# Fitting a nanobody to ribosomal protein uL22

A leucine near the end of a helix on uL22, a protein of the bacterial large ribosomal subunit, offers its branched, nonpolar side chain to a binding partner. The binder considered here is a nanobody modelled around this target leucine and its neighbors. Every structure and every effect on binding described below is predicted by computation, and none is measured.

Target sequence: MEVVAKAKYLRISPRKVNRVLAVIRNKEVSVSMNILKLLPHAAARVVLKTLKSAVANAKNNADLTVGNLVISQAIVGEGLRMKRFQPMARGSAGAILKRTSNITIAVKSREVK

Starting nanobody: EVQLQASGGGFVQPGGSLRLSCAASGAIFRVLFMGWFRQAPGKEREFVSAIVYGGPITHYYADSVKGRFTISRDNSKNTVYLQMNSLRAEDTATYYCAWNIEDPDGELKLYWGQGTQVTVSS

Modelled complex:
Amino acid sequence: MEVVAKAKYLRISPRKVNRVLAVIRNKEVSVSMNILKLLPHAAARVVLKTLKSAVANAKNNADLTVGNLVISQAIVGEGLRMKRFQPMARGSAGAILKRTSNITIAVKSREVK
Amino acid sequence: EVQLQASGGGFVQPGGSLRLSCAASGAIFRVLFMGWFRQAPGKEREFVSAIVYGGPITHYYADSVKGRFTISRDNSKNTVYLQMNSLRAEDTATYYCAWNIEDPDGELKLYWGQGTQVTVSS
Repeated sequence: MEVVAKAKYLRISPRKVNRVLAVIRNKEVSVSMNILKLLPHAAARVVLKTLKSAVANAKNNADLTVGNLVISQAIVGEGLRMKRFQPMARGSAGAILKRTSNITIAVKSREVK
Repeated sequence: EVQLQASGGGFVQPGGSLRLSCAASGAIFRVLFMGWFRQAPGKEREFVSAIVYGGPITHYYADSVKGRFTISRDNSKNTVYLQMNSLRAEDTATYYCAWNIEDPDGELKLYWGQGTQVTVSS
């Protein structure tokens, strides 16, 4: 049984998020949480929050424990680009589109073998 | 391509000391952290200690080992050490080193050693 959590429109580019997701993909959840706490990147905090949501869903909806969970999906997609305005050096303001990310993290029980 | 060799485990009495070593070989571009995890029989693998780069805090310890264990490094040898003092029976486990390394393409890779056994018994 696969339990999913999603986070949308995160103000971090998909490339930066994917570098962090690659570290935890298909790994044990408990180990992955500790690894994410060690990484200084802003993307690691967001990925950790999403992973914690998936774990909470697994505990609440499927009566699963953290020690038996593995990360079965760790996917990032491009979200909506967010318009941002900032002053330019020549006294004008320009519109800048900032990339956002949508994260999907799924966890499931570890297969016995 | 990166390989980790952990060593230094053994049998020790309560209150004793051991020093674990974890040597990395291969193409090491940029280290993000080096650390130690442990696993006792029938339990899940748990965090012990790490040295982290790129943040204001560089040395991390699990609450259960603070004040007793000291993590250190020798960059010239690509080696991380764990000095374990005042050992207790509950420290008995297989100790695994882990290195998280960024390659030149920016990909983050996590490497594990094979583990070294630490047994604390009278």

Residues are numbered sequentially along each chain, not by an antibody convention. In the starting model the leucine, target Leu38, lies against the binder's Phe33 in CDR1, Ala50 and Val52 in CDR2, and Phe47 and Tyr60 in the framework. Framework residues Phe37, Arg45 and Trp112 cover target Val31, while CDR3 reaches target Arg19 and Val23.

All replacements are in the binder. Each mutant is made from, and compared with, the best design so far, called the current lead.

## CDR3 and CDR1 along the target helices

If Gly106Leu is made, binding to the target is predicted to be poorer. In the current lead, the backbone of this CDR3 glycine forms a hydrogen bond with target Arg19. The mutant cannot be placed on the target with confidence, so its contacts are unknown. Glycine allows backbone angles that other residues find costly, and the loop may need that freedom or may lack room for a side chain. The starting design is retained.

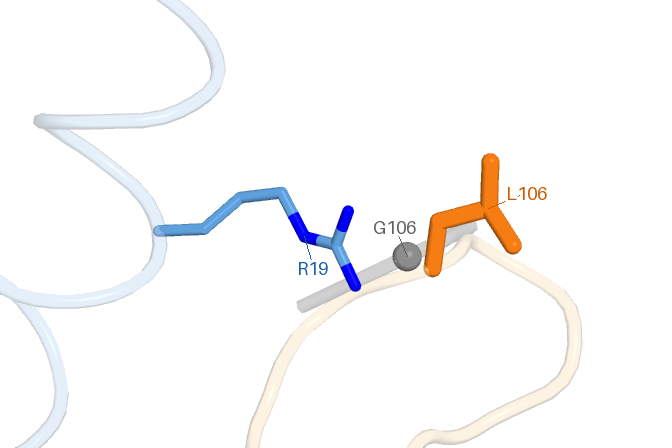
Gly106Leu beside target Arg19, with the old side chain in gray, the new one in orange and the target residue in blue. Only one of the repeated predictions is pictured each time, with dashes for its possible hydrogen bonds; the text counts only contacts that most of the models share.

Our calculations indicate that Phe33Tyr+Gly106Glu strongly disfavors complex formation. The binder's Phe33 rests on target Ile35, Leu38 and Leu39, but no reliable model of the mutant complex emerges. Tyrosine could push a hydroxyl into this nonpolar patch, while glutamate, despite a charge that complements target Arg19, again removes the loop glycine. Either replacement could be responsible, and neither is kept.

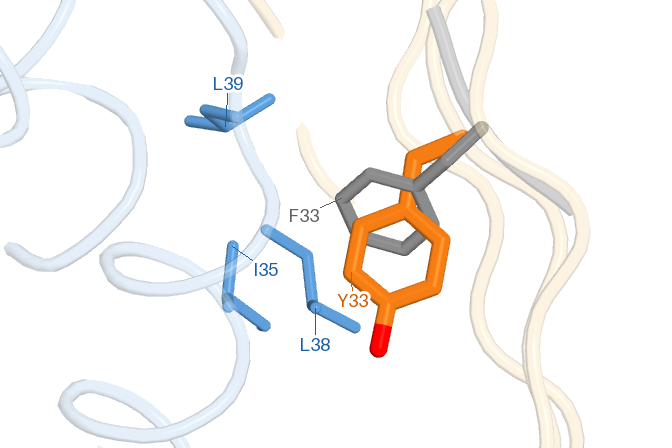
Phe33Tyr with target Ile35, Leu38 and Leu39.

Glu107Asp probably leaves the nanobody binding about as tightly, according to the prediction. At this stage the CDR3 glutamate has no steady target partner, and the shorter aspartate only grazes target Arg19. The backbone of binder Asp105 also gains a hydrogen bond to that arginine, without evident benefit. The current lead is unchanged.

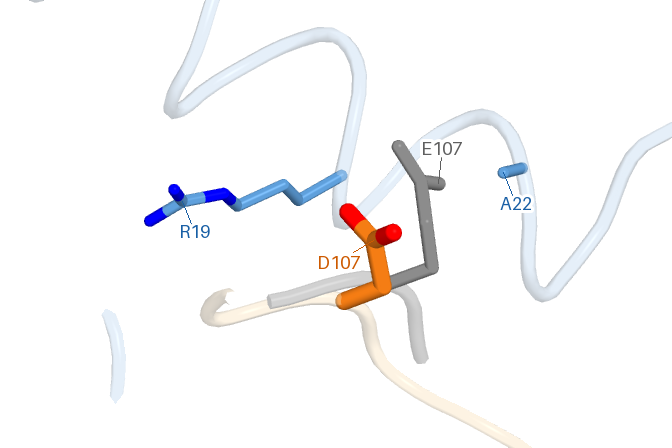
Glu107Asp with target Arg19 and Ala22.

## CDR2 and the end of the Leu38 helix

Checked in silico, Gly54Arg+Ile101Glu looks like an improvement in binding. Gly54 in CDR2 only brushes target Pro40, whereas arginine lies against the proline and forms hydrogen bonds with the backbone of target Lys37 and Leu39. The end of a helix often exposes carbonyl oxygens, which suit a long, positively charged donor. Binder position 101, in CDR3, has no steady target contact before or after.

Elsewhere, binder Leu32 loses its contact with target Leu39, and the backbone of binder Asp105 gains a hydrogen bond to target Arg19. The new arginine offers the most visible explanation, but the effects of the two replacements cannot be separated. Both are carried forward, and this mutant becomes the current lead.

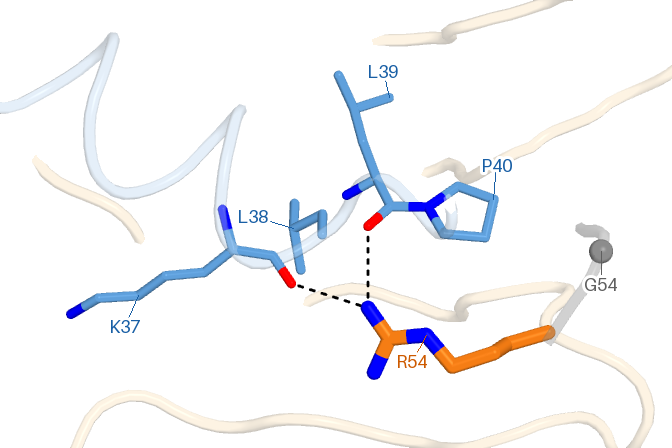
Gly54Arg with target Lys37, Leu38, Leu39 and Pro40.

For Ala50Gly+Glu107Thr, the computed effect is highly unfavorable for binding. In the current lead, the methyl group of binder Ala50 touches target Leu38, and binder Glu107 now forms a salt bridge with target Arg19. Glycine removes the methyl and threonine removes the charge. The mutant has no dependable bound arrangement, so either loss, or both, may be the cause. The pair is discarded.

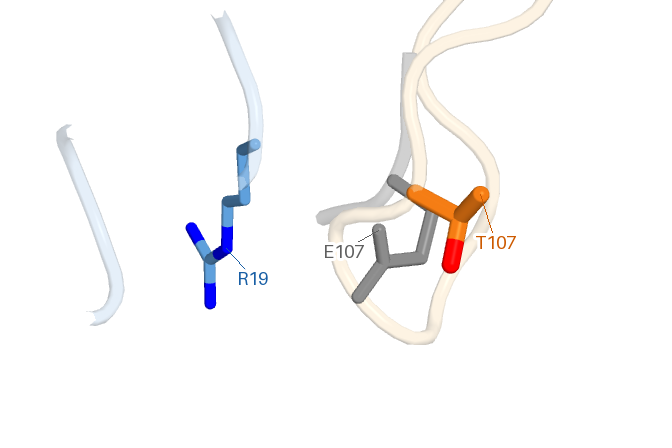
Glu107Thr with target Arg19.

Evaluating Phe33Leu+Ala50Ile computationally suggests much poorer binding. Both original side chains meet target Leu38, and the phenylalanine also spans target Ile35 and Leu39. The replacements are still hydrophobic, yet the position of the binder becomes uncertain. Shape therefore seems to matter as well: leucine lacks the broad face of the ring, and isoleucine needs more room than alanine. Neither is adopted.

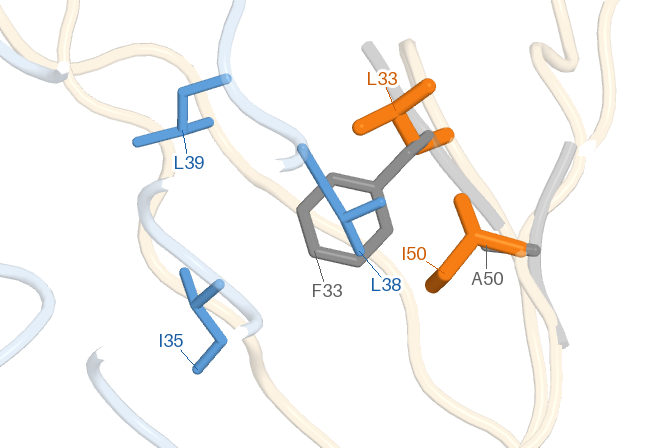
Phe33Leu+Ala50Ile laid onto the earlier design's pose, with target Ile35, Leu38 and Leu39.

## The surfaces around target Arg19 and Leu38

If Glu107Asp is made in the current lead, binding is expected to be comparable. This time there is a salt bridge with target Arg19 to preserve, and aspartate preserves it. The flexible arginine can apparently reach a carboxylate on either length of side chain. Glutamate stays.

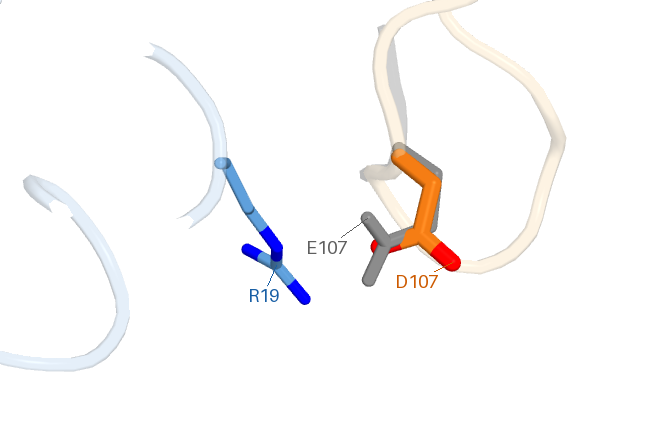
Glu107Asp with target Arg19.

Our calculations indicate that Ala50Trp greatly disfavors complex formation. A bulky indole replaces the methyl group that meets target Leu38, and no trustworthy placement of the binder results. Because this replacement stands alone, it shows that position 50 itself is sensitive, plausibly because the space there closely fits alanine. The current lead stands.

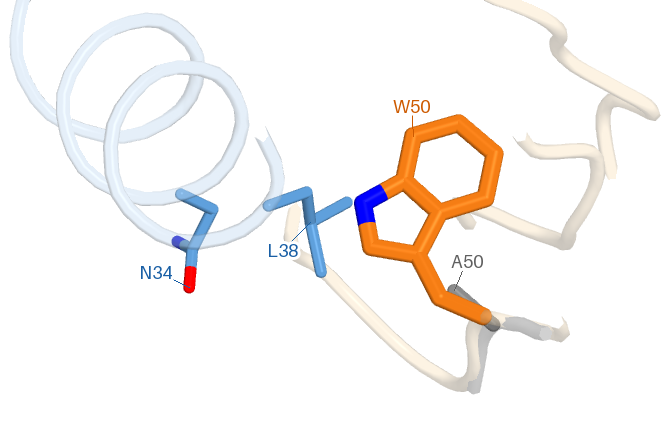
Ala50Trp laid onto the earlier design's pose, with target Asn34 and Leu38.

Asp105Arg probably leaves the modelled binding about as tight as before. This CDR3 residue forms its hydrogen bond to target Arg19 through the backbone, and the bond survives with arginine in place. A main-chain contact need not depend on side-chain charge, which may explain why even a reversal is tolerated. The replacement is not carried forward.

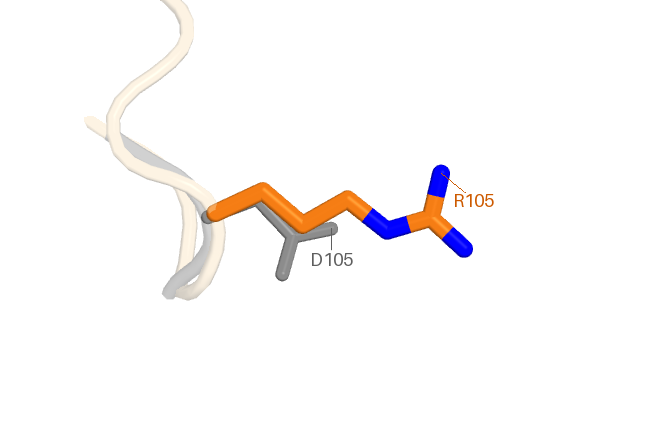
Asp105Arg, with no target residue close enough to be drawn.

## CDR3 across the target face

Examined in silico, Glu102Asn+Glu107Gln looks like a large step down in binding. Binder Glu102 makes only glancing contact with target His41, while Glu107 pairs with target Arg19. Both acids become neutral amides, and the complex can no longer be modelled with confidence. Together with the threonine and aspartate mutants, this suggests that negative charge matters at position 107. Each removal of that charge comes with a second replacement, however, so the inference is tentative. Both glutamates remain.

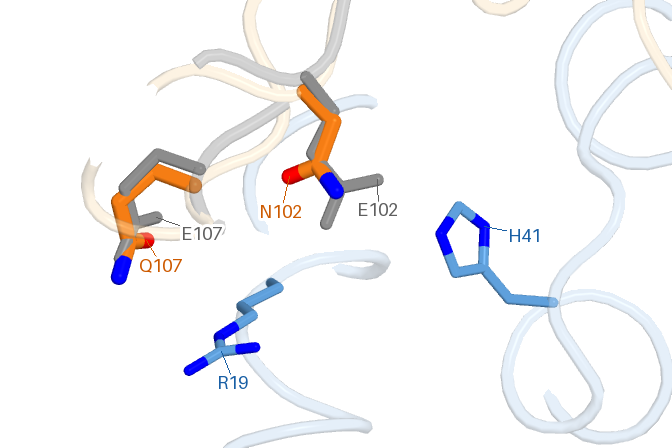
Glu102Asn+Glu107Gln with target Arg19 and His41.

For Asp105Trp+Leu110Phe, the predicted effect on binding is strongly unfavorable. In the current lead, binder Asp105 supplies its backbone bond to target Arg19, and Leu110 sits against target Ile35. The mutant gives no reliable contacts to compare. Phenylalanine may crowd the space that leucine fills, but tolerance of arginine at position 105 does not guarantee tolerance of tryptophan. The pair is set aside.

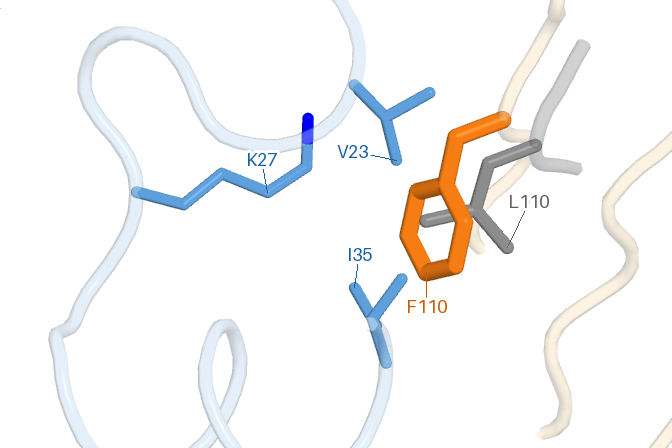
Leu110Phe with target Val23, Lys27 and Ile35.

Modelling Asn100Met suggests much better binding to the target. The CDR3 asparagine scarcely reaches target Leu39, whereas methionine packs against both Leu39 and Val23 of the target. A polar amide is a poor partner for these hydrocarbon side chains, and the longer, flexible, nonpolar methionine probably fills space between them. The gain belongs to this single replacement, which joins the current lead.

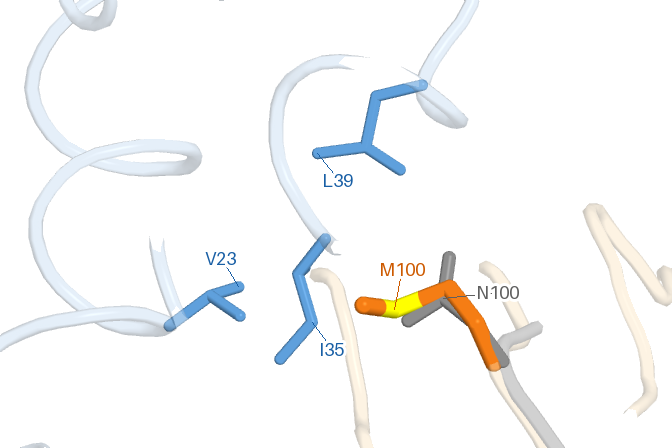
Asn100Met with target Val23, Ile35 and Leu39.

## The hydrophobic center and its rim

If Phe33Asp is made, binding is predicted to be far poorer. The ring that covers target Ile35, Leu38 and Leu39 gives way to a short carboxylate, and the model finds no convincing way to seat the binder. The likely costs are lost packing and the removal of water from a charge that has no partner in this patch. Phenylalanine is kept.

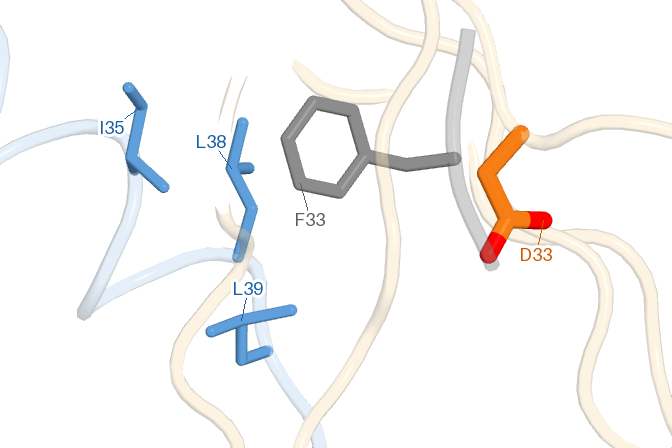
Phe33Asp laid onto the earlier design's pose, with target Ile35, Leu38 and Leu39.

Our calculations indicate that Pro56Gly+Glu107Asp is roughly neutral toward complex formation. Position 56 in CDR2 has no steady target contact as either proline or glycine, and aspartate at 107 again maintains the salt bridge with target Arg19. The contacts are essentially preserved, and the current lead stays as it is.

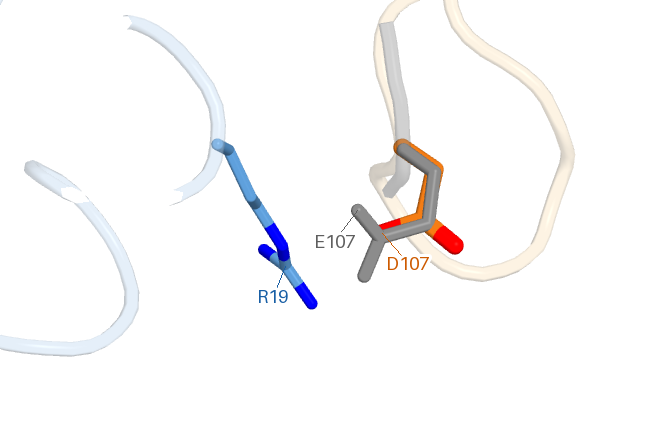
Glu107Asp beside target Arg19.

Arg54Lys probably leaves the computed binding about as tight. Lysine still lies against target Pro40 and donates a hydrogen bond to the backbone of target Lys37, although the bond to target Leu39 is lost. That bond appears dispensable when a long, positive side chain keeps the other contacts. Arginine is retained.

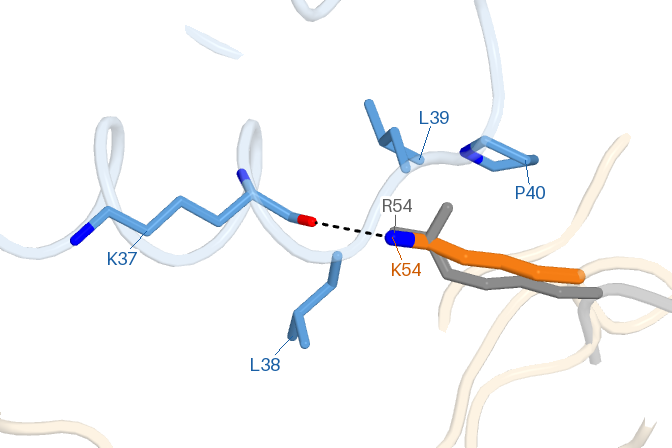
Arg54Lys with target Lys37, Leu38, Leu39 and Pro40.

Checked in silico, Ala50Pro looks like a severe setback for binding. Proline still touches target Leu38, but the surrounding interface shifts. Binder Val52 leaves that leucine, binder Glu44 loses its hydrogen bond to target Ser30, and binder Phe37 moves from target Asn34 to Val31. Proline restricts the backbone and lacks an amide hydrogen, so it may distort the strand that supports this face. Keeping a local contact is evidently not enough, and alanine stays.

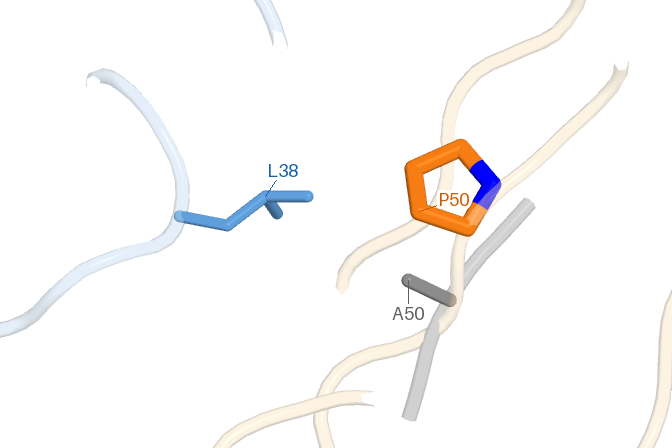
Ala50Pro with target Leu38.

## The assembled interface

The best design overall is Gly54Arg+Asn100Met+Ile101Glu. It is predicted to bind far better than the starting nanobody, although its interface is modelled with only moderate confidence.

Final sequence: EVQLQASGGGFVQPGGSLRLSCAASGAIFRVLFMGWFRQAPGKEREFVSAIVYRGPITHYYADSVKGRFTISRDNSKNTVYLQMNSLRAEDTATYYCAWMEEDPDGELKLYWGQGTQVTVSS

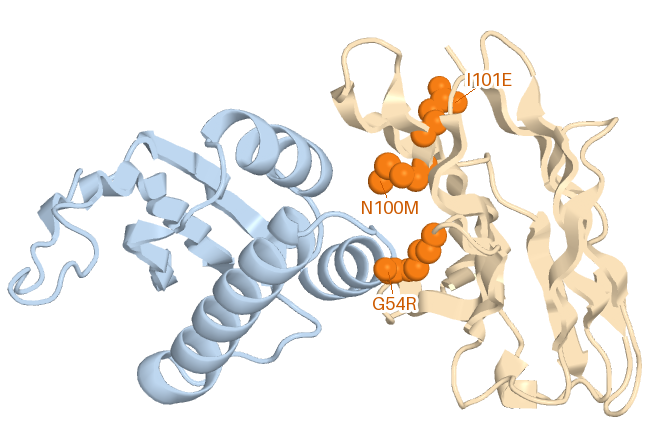
The whole final complex, with the target in pale blue, the binder in pale orange and the side chains that differ from the start as orange spheres.

The predictions favor a closely fitted nonpolar surface over target Val23, Ile35, Leu38 and Leu39. On the binder, this means phenylalanine at 33, alanine at 50 and methionine at 100, the last being the clearest single gain. Binder Phe47, Val52, Leu108 and Leu110 complete the packing, and framework Arg45 and Trp112 cover target Val31, although none of these is varied alone.

At the rim, the predictions favor a long, positive donor at binder position 54, either arginine or lysine, directed at the target backbone near Pro40. Its benefit is seen only together with Ile101Glu. They also favor an acid of either length at binder position 107, facing target Arg19, while position 105 bonds through its backbone and accepts arginine as well as aspartate.

The replacements to avoid in the binder are tryptophan or proline at 50, aspartate at 33 and leucine in place of Gly106. Paired mutants add more tentative warnings against other changes at those positions, against neutralizing position 107, and against placing large aromatic rings at 105 and 110 together.